# Reading a nanobody interface on a RelE/ParE family toxin

The target was a bacterial toxin of the RelE/ParE family, part of a type II toxin-antitoxin system.

Target sequence: MRYDVILRAKARDEAVEAARYIAEHASLEAALRWYEGFEDTVGALSTMPARFSLARENGAVAGCELRQVIFKSHRVIFTICARQVHILHIRHVARAVLEGGDLEL

Starting nanobody: QVQLVESGGGLVQSGDSLRLSCTASGRTSSIDFMGWYRQAPGKRRELVADISRTGIKVYADSVKGRFTISRDNTKDTVYLQMNSLKPEDTAVYYCNAFILRTYRDYWGKGTQVTVSS

The site combined a strand (target D4 to L7), a short loop at R8 and helical surfaces bearing R12, L32, Y35, E36, E39 and D40. Numbering is sequential along each chain rather than by an antibody scheme. All structures and effects on binding were computed, not measured. Each step tested one substitution in the working design, the best nanobody up to that point.

## 1. L to R at position 100

In CDR3, L100 lay against target A19, L32 and Y35. The arginine variant was predicted to bind worse and was dropped. It could not be placed reliably on the target, so any explanation is tentative, but a charged group may have fitted poorly into this hydrophobic patch as the binder then sat.

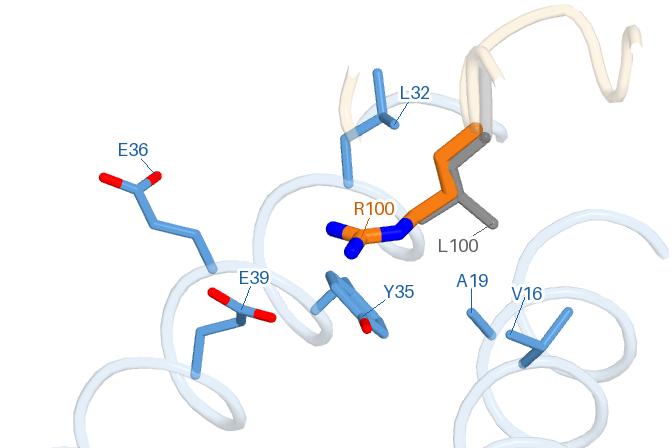
L to R at position 100, overlaid on the earlier pose near target A19, L32 and Y35, with the old side chain gray, the new one orange and target residues blue. Only one of the repeated predictions is pictured each time, with dashes for its possible hydrogen bonds; the text follows the consensus of the predictions, so the two can differ.

## 2. F to P at position 33

F33 in CDR1 touched target R12, V16 and Y35. With proline there, predicted binding improved, and this became the working design.

P33 made no lasting contact itself, but the interface rearranged. Binder R53 gained a salt bridge to target D40, and binder T54 traded its hydrogen bond with target E39 for one to that residue's backbone. Binder S52 let go of E39, binder V58 left target A9, and binder D32 came close to the like-charged E39. Removing the bulky ring probably let the nanobody settle differently.

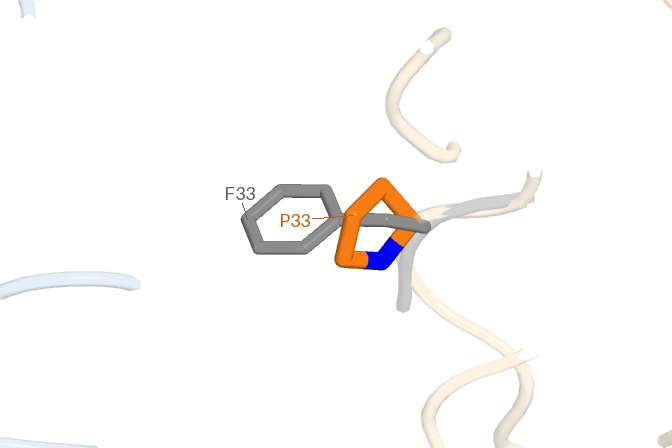
F to P at position 33, with the two binders superimposed and no target residue near enough to draw.

## 3. S to D at position 30

S30 in CDR1 had no persistent partner on the target. Aspartate was harmful to predicted binding. It also stayed out of contact, while binder R101 gained a salt bridge to target E29 and binder R53 lost its bridge to D40. Extra negative charge may be unwelcome near this acidic surface, though the effect was indirect.

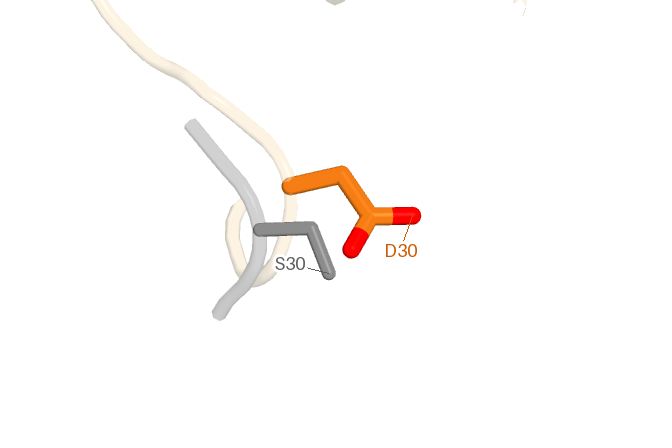
S to D at position 30, with no target residue near enough to draw.

## 4. L to V at position 100

Binder L100 now rested on target L32 and E36. The valine variant was expected to bind less well and was set aside. V100 held no contact with the target, probably because it was too short, and a new salt bridge from binder R53 to E36 did not compensate.

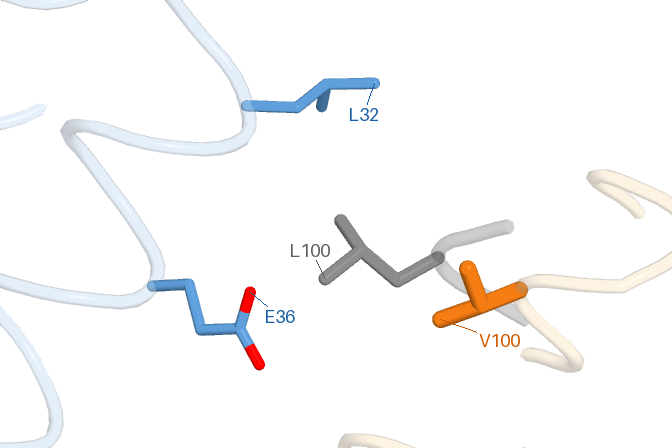
L to V at position 100, beside target L32 and E36.

## 5. V to L at position 58

V58 in CDR2 touched target L7 and R12. Leucine enhanced modelled binding and was carried forward with P33. L58 touched only R12, so the gain did not come from additional partners. Its longer side chain may have fitted better along the aliphatic stem of the arginine.

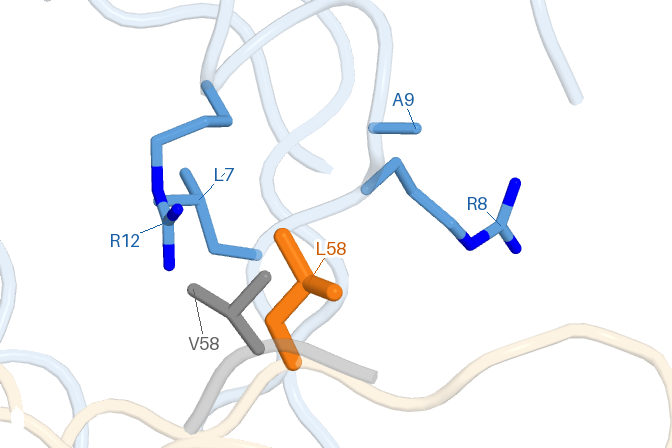
V to L at position 58, beside target L7, R8, A9 and R12.

## 6. I to F at position 56

I56 in CDR2 nestled among target V5, L7, E39, V42 and G43, where strand meets helix. Phenylalanine was very harmful to predicted binding. No dependable pose emerged, and a rigid aromatic ring was probably too large for this recess.

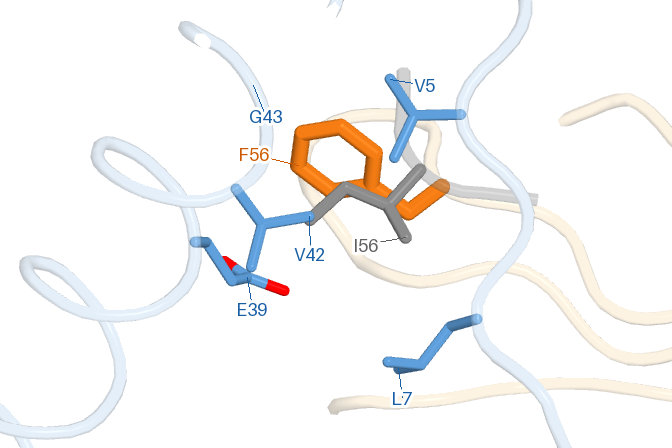
I to F at position 56, among target V5, L7, E39, V42 and G43.

## 7. L to E at position 58

Binder L58 leaned against target R12. The glutamate variant was predicted to bind far worse and was discarded. E58 kept that contact and formed a salt bridge with R12, but binder D50 lost its own bridge to the same arginine. The substitution seems merely to have swapped one ion pair for another while giving up a hydrophobic side chain.

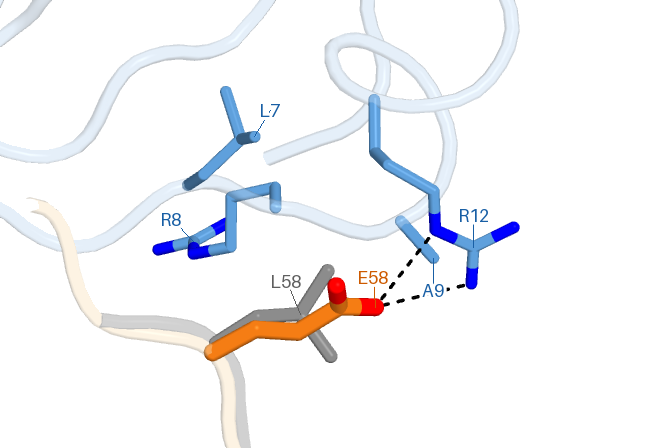
L to E at position 58, beside target L7, R8, A9 and R12.

## 8. R to E at position 101

R101 in CDR3 lay against target L32. Reversing its charge sharply impaired computed binding and left the pose uncertain. Repulsion is a plausible cause, since target E29 was within reach of this position, as step 3 had shown.

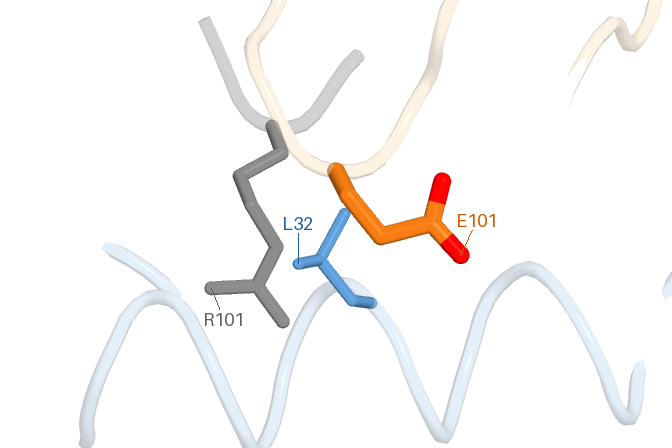
R to E at position 101, beside target L32.

## 9. Y to M at position 59

Binder Y59 covered I6 on the target strand. For predicted binding, methionine was severely damaging. The complex could not be modelled with confidence, but a flexible chain may be a poor replacement for a broad ring over the isoleucine.

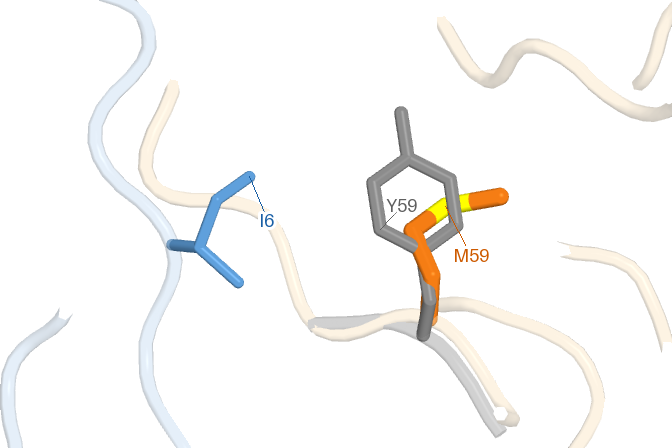
Y to M at position 59, beside target I6.

## 10. T to G at position 54

Binder T54 rested against target E39 and hydrogen-bonded to its backbone. The glycine variant was expected to bind far more weakly and was dropped. G54 made no stable contact, and neighboring R53 lost the salt bridges it then had with target E39 and D40. Threonine probably both gripped the helix and steadied the CDR2 turn that presented the arginine.

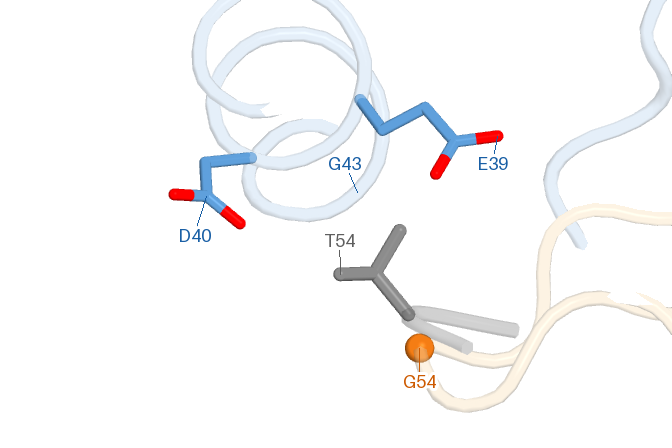
T to G at position 54, beside target E39, D40 and G43.

## 11. L to G at position 58

Binder L58, whose partner was target R12, was changed to glycine. A large fall in predicted binding followed. G58 only grazed target L7 and R12, suggesting that this position needed a side chain to fill the space next to the arginine.

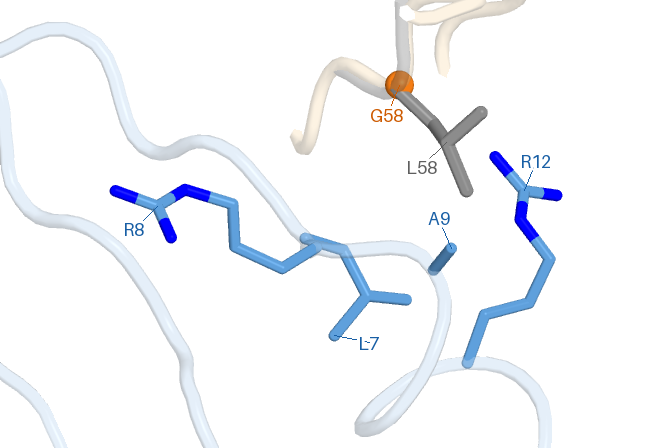
L to G at position 58, beside target L7, R8, A9 and R12.

## 12. K to L at position 57

Binder K57 paired its backbone with target V5 and L7, while its side chain lay along I6 and formed a salt bridge with D4. Leucine was strongly detrimental to modelled binding.

L57 preserved the backbone hydrogen bonds and touched D4 and I6, but could not form the salt bridge. Binder T54 also stopped resting against target E39, and binder I56 against V5. Strand pairing alone was apparently insufficient, and the charge may have helped seat the whole loop.

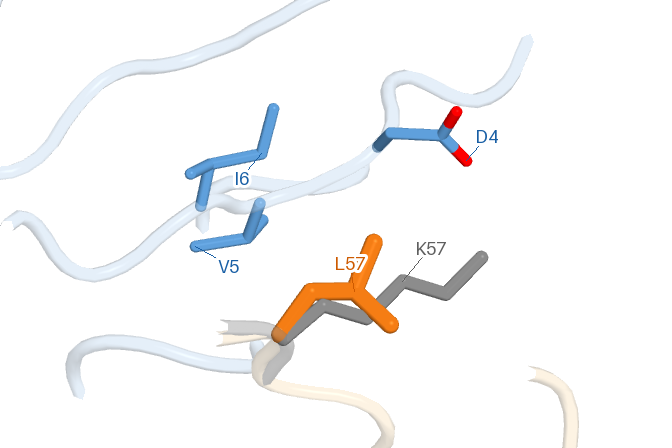
K to L at position 57, beside target D4, V5 and I6.

## 13. L to V at position 100

With L58 in the working design, binder L100 contacted target L32 and Y35. The valine variant was predicted to bind far worse and was rejected. V100 just brushed L32, and binder R53 lost its bridge to target E39. As in step 4, valine seemed to lack the reach.

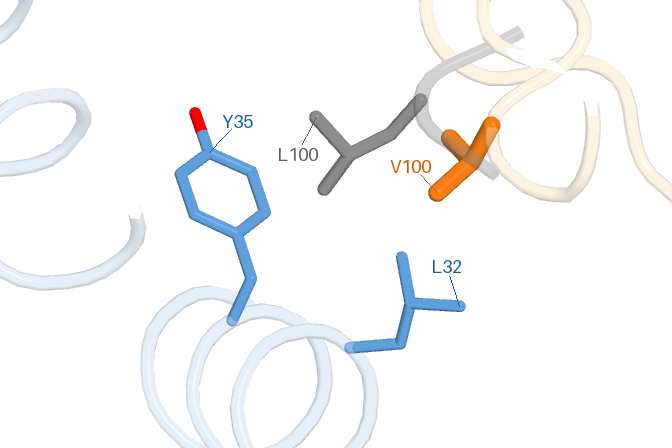
L to V at position 100, beside target L32 and Y35.

## 14. L to I at position 58

Binder L58, lying against target R12, was exchanged for its isomer. Predicted binding declined. I58 touched both L7 and R12, as valine had, and the salt bridge from binder D50 to R12 disappeared. Branching close to the backbone may suit this spot less well than leucine's shape, even at equal size.

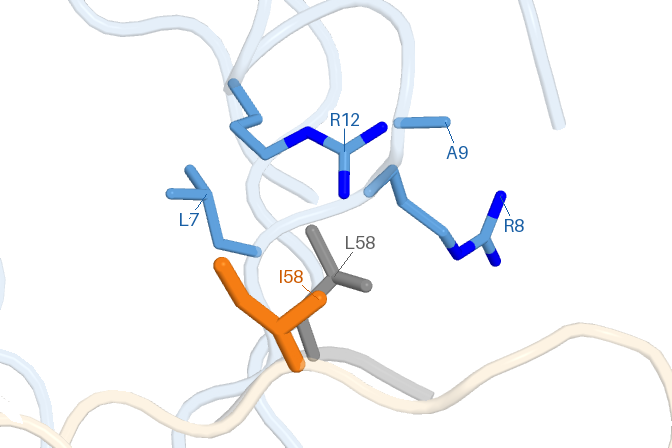
L to I at position 58, beside target L7, R8, A9 and R12.

## 15. R to K at position 53

Binder R53 bridged to target E39 and D40 and hydrogen-bonded to the backbone of E36. Lysine was unfavorable for computed binding. K53 maintained none of these contacts, and binder T54 no longer rested against E39. The charge was unchanged, so what probably mattered was the ability of the guanidinium group to engage several acceptors at once.

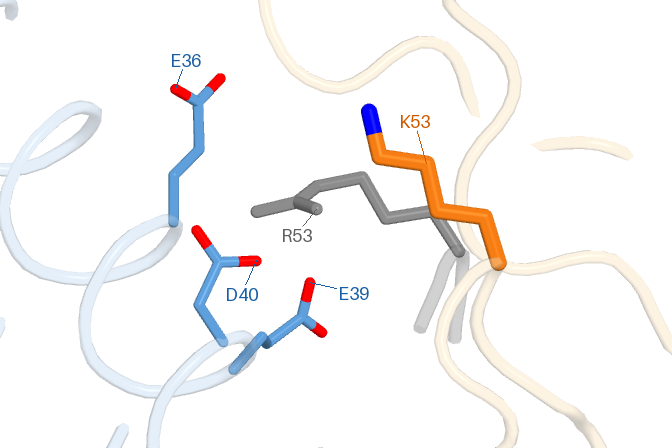
R to K at position 53, beside target E36, E39 and D40.

## 16. D to N at position 32

Binder D32 sat close to target E39, an apparently repulsive pairing. The asparagine variant was predicted to bind worse and was not kept. N32 hydrogen-bonded to E39, but binder R53 lost both salt bridges and T54 lost its bond to the E39 backbone. Relieving one local strain seems to have disturbed a more valuable network.

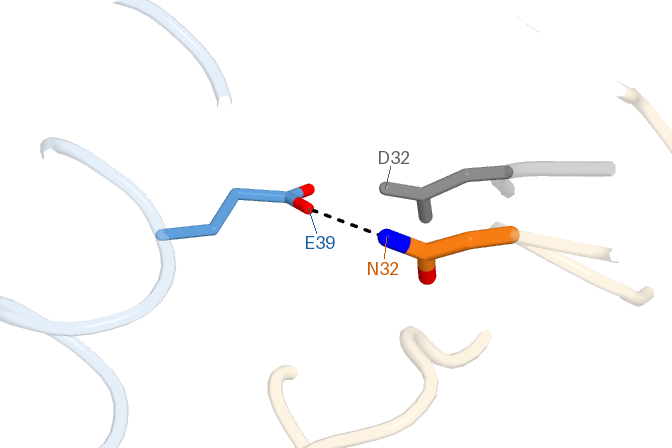
D to N at position 32, beside target E39.

## 17. K to P at position 57

Binder K57 engaged target D4 and I6 through its side chain, and V5 and L7 through its backbone. Proline greatly impaired predicted binding, and no convincing pose was found. Lacking both the charge and a backbone amide hydrogen, it would be expected to remove the salt bridge and disrupt strand pairing.

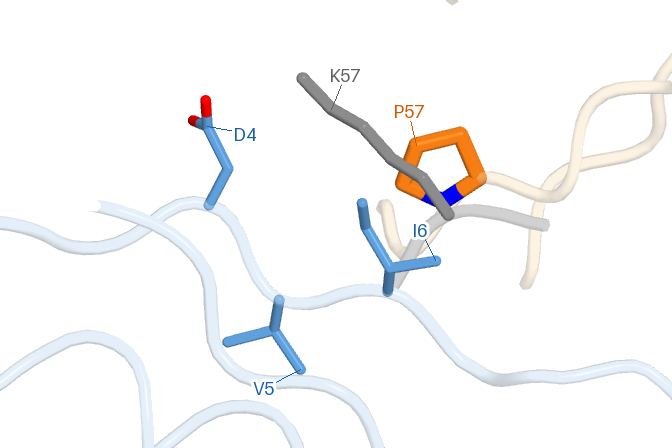
K to P at position 57, beside target D4, V5 and I6.

## 18. L to T at position 58

Threonine replaced binder L58 alongside target R12. It was very harmful to modelled binding, although T58 still touched R12 and added a hydrogen bond to the backbone of target L7. Taken together, the variants here suggested a need for hydrophobic bulk, best supplied by leucine, that polar bonds could not replace.

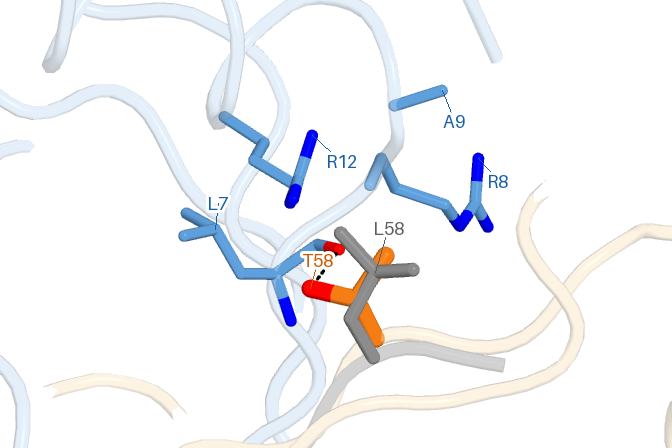
L to T at position 58, beside target L7, R8, A9 and R12.

## 19. L to R at position 100

Binder L100 lay against target L32 and Y35 in a working design carrying P33 and L58. The arginine variant was predicted to bind better and was kept.

R100 retained both contacts and added a salt bridge to target E39. The same substitution had lowered predicted binding in step 1. The rearrangement that came with P33 may have made room for it, but arginine was not tested with P33 or L58 alone, so neither can be given the credit.

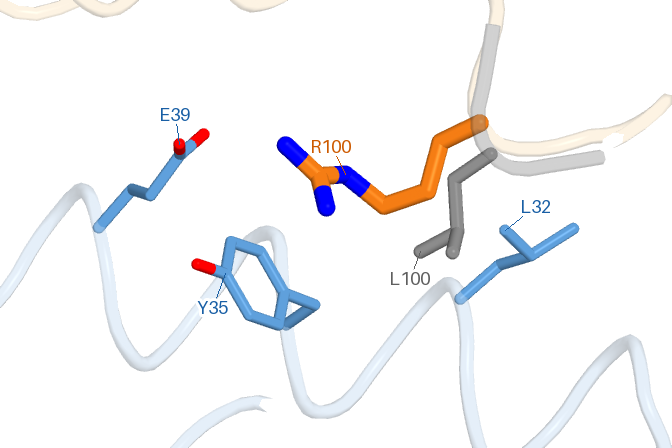
L to R at position 100, beside target L32, Y35 and E39.

## The resulting design

The best design combined F to P at position 33, V to L at position 58 and L to R at position 100. It was predicted to bind far better than the starting nanobody, with a confidently modelled interface.

Final sequence: QVQLVESGGGLVQSGDSLRLSCTASGRTSSIDPMGWYRQAPGKRRELVADISRTGIKLYADSVKGRFTISRDNTKDTVYLQMNSLKPEDTAVYYCNAFIRRTYRDYWGKGTQVTVSS

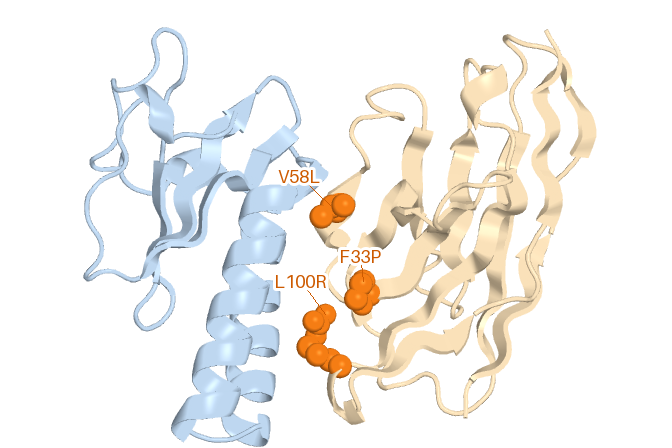
The whole final complex, with the target pale blue, the binder pale orange and the side chains that differ from the start as orange spheres.

## What this target wants from a binder

Along the target strand, the predictions favored a closely fitted CDR2. Binder K57 supplied backbone pairing and a positive charge for target D4, I56 filled the recess between strand and helix, and the ring of Y59 covered target I6. Target R12 was best met by leucine at position 58, with binder D50 providing the counter-charge.

On the helical side, they favored arginines: binder R53 for target E39 and D40, supported by T54; R101 for E29 and L32; and R100 reaching across L32 and Y35 to E39. That last preference appeared only with P33 and L58 present.

The predictions argued against an aromatic ring at binder position 56, short or polar residues at 58, valine at 100, acids at 30 or 101, and loss of the lysine at 57 or the threonine at 54. Even mild substitutions, such as lysine at 53 or asparagine at 32, were disfavored, and a new hydrogen bond or salt bridge did not help when established contacts were lost with it.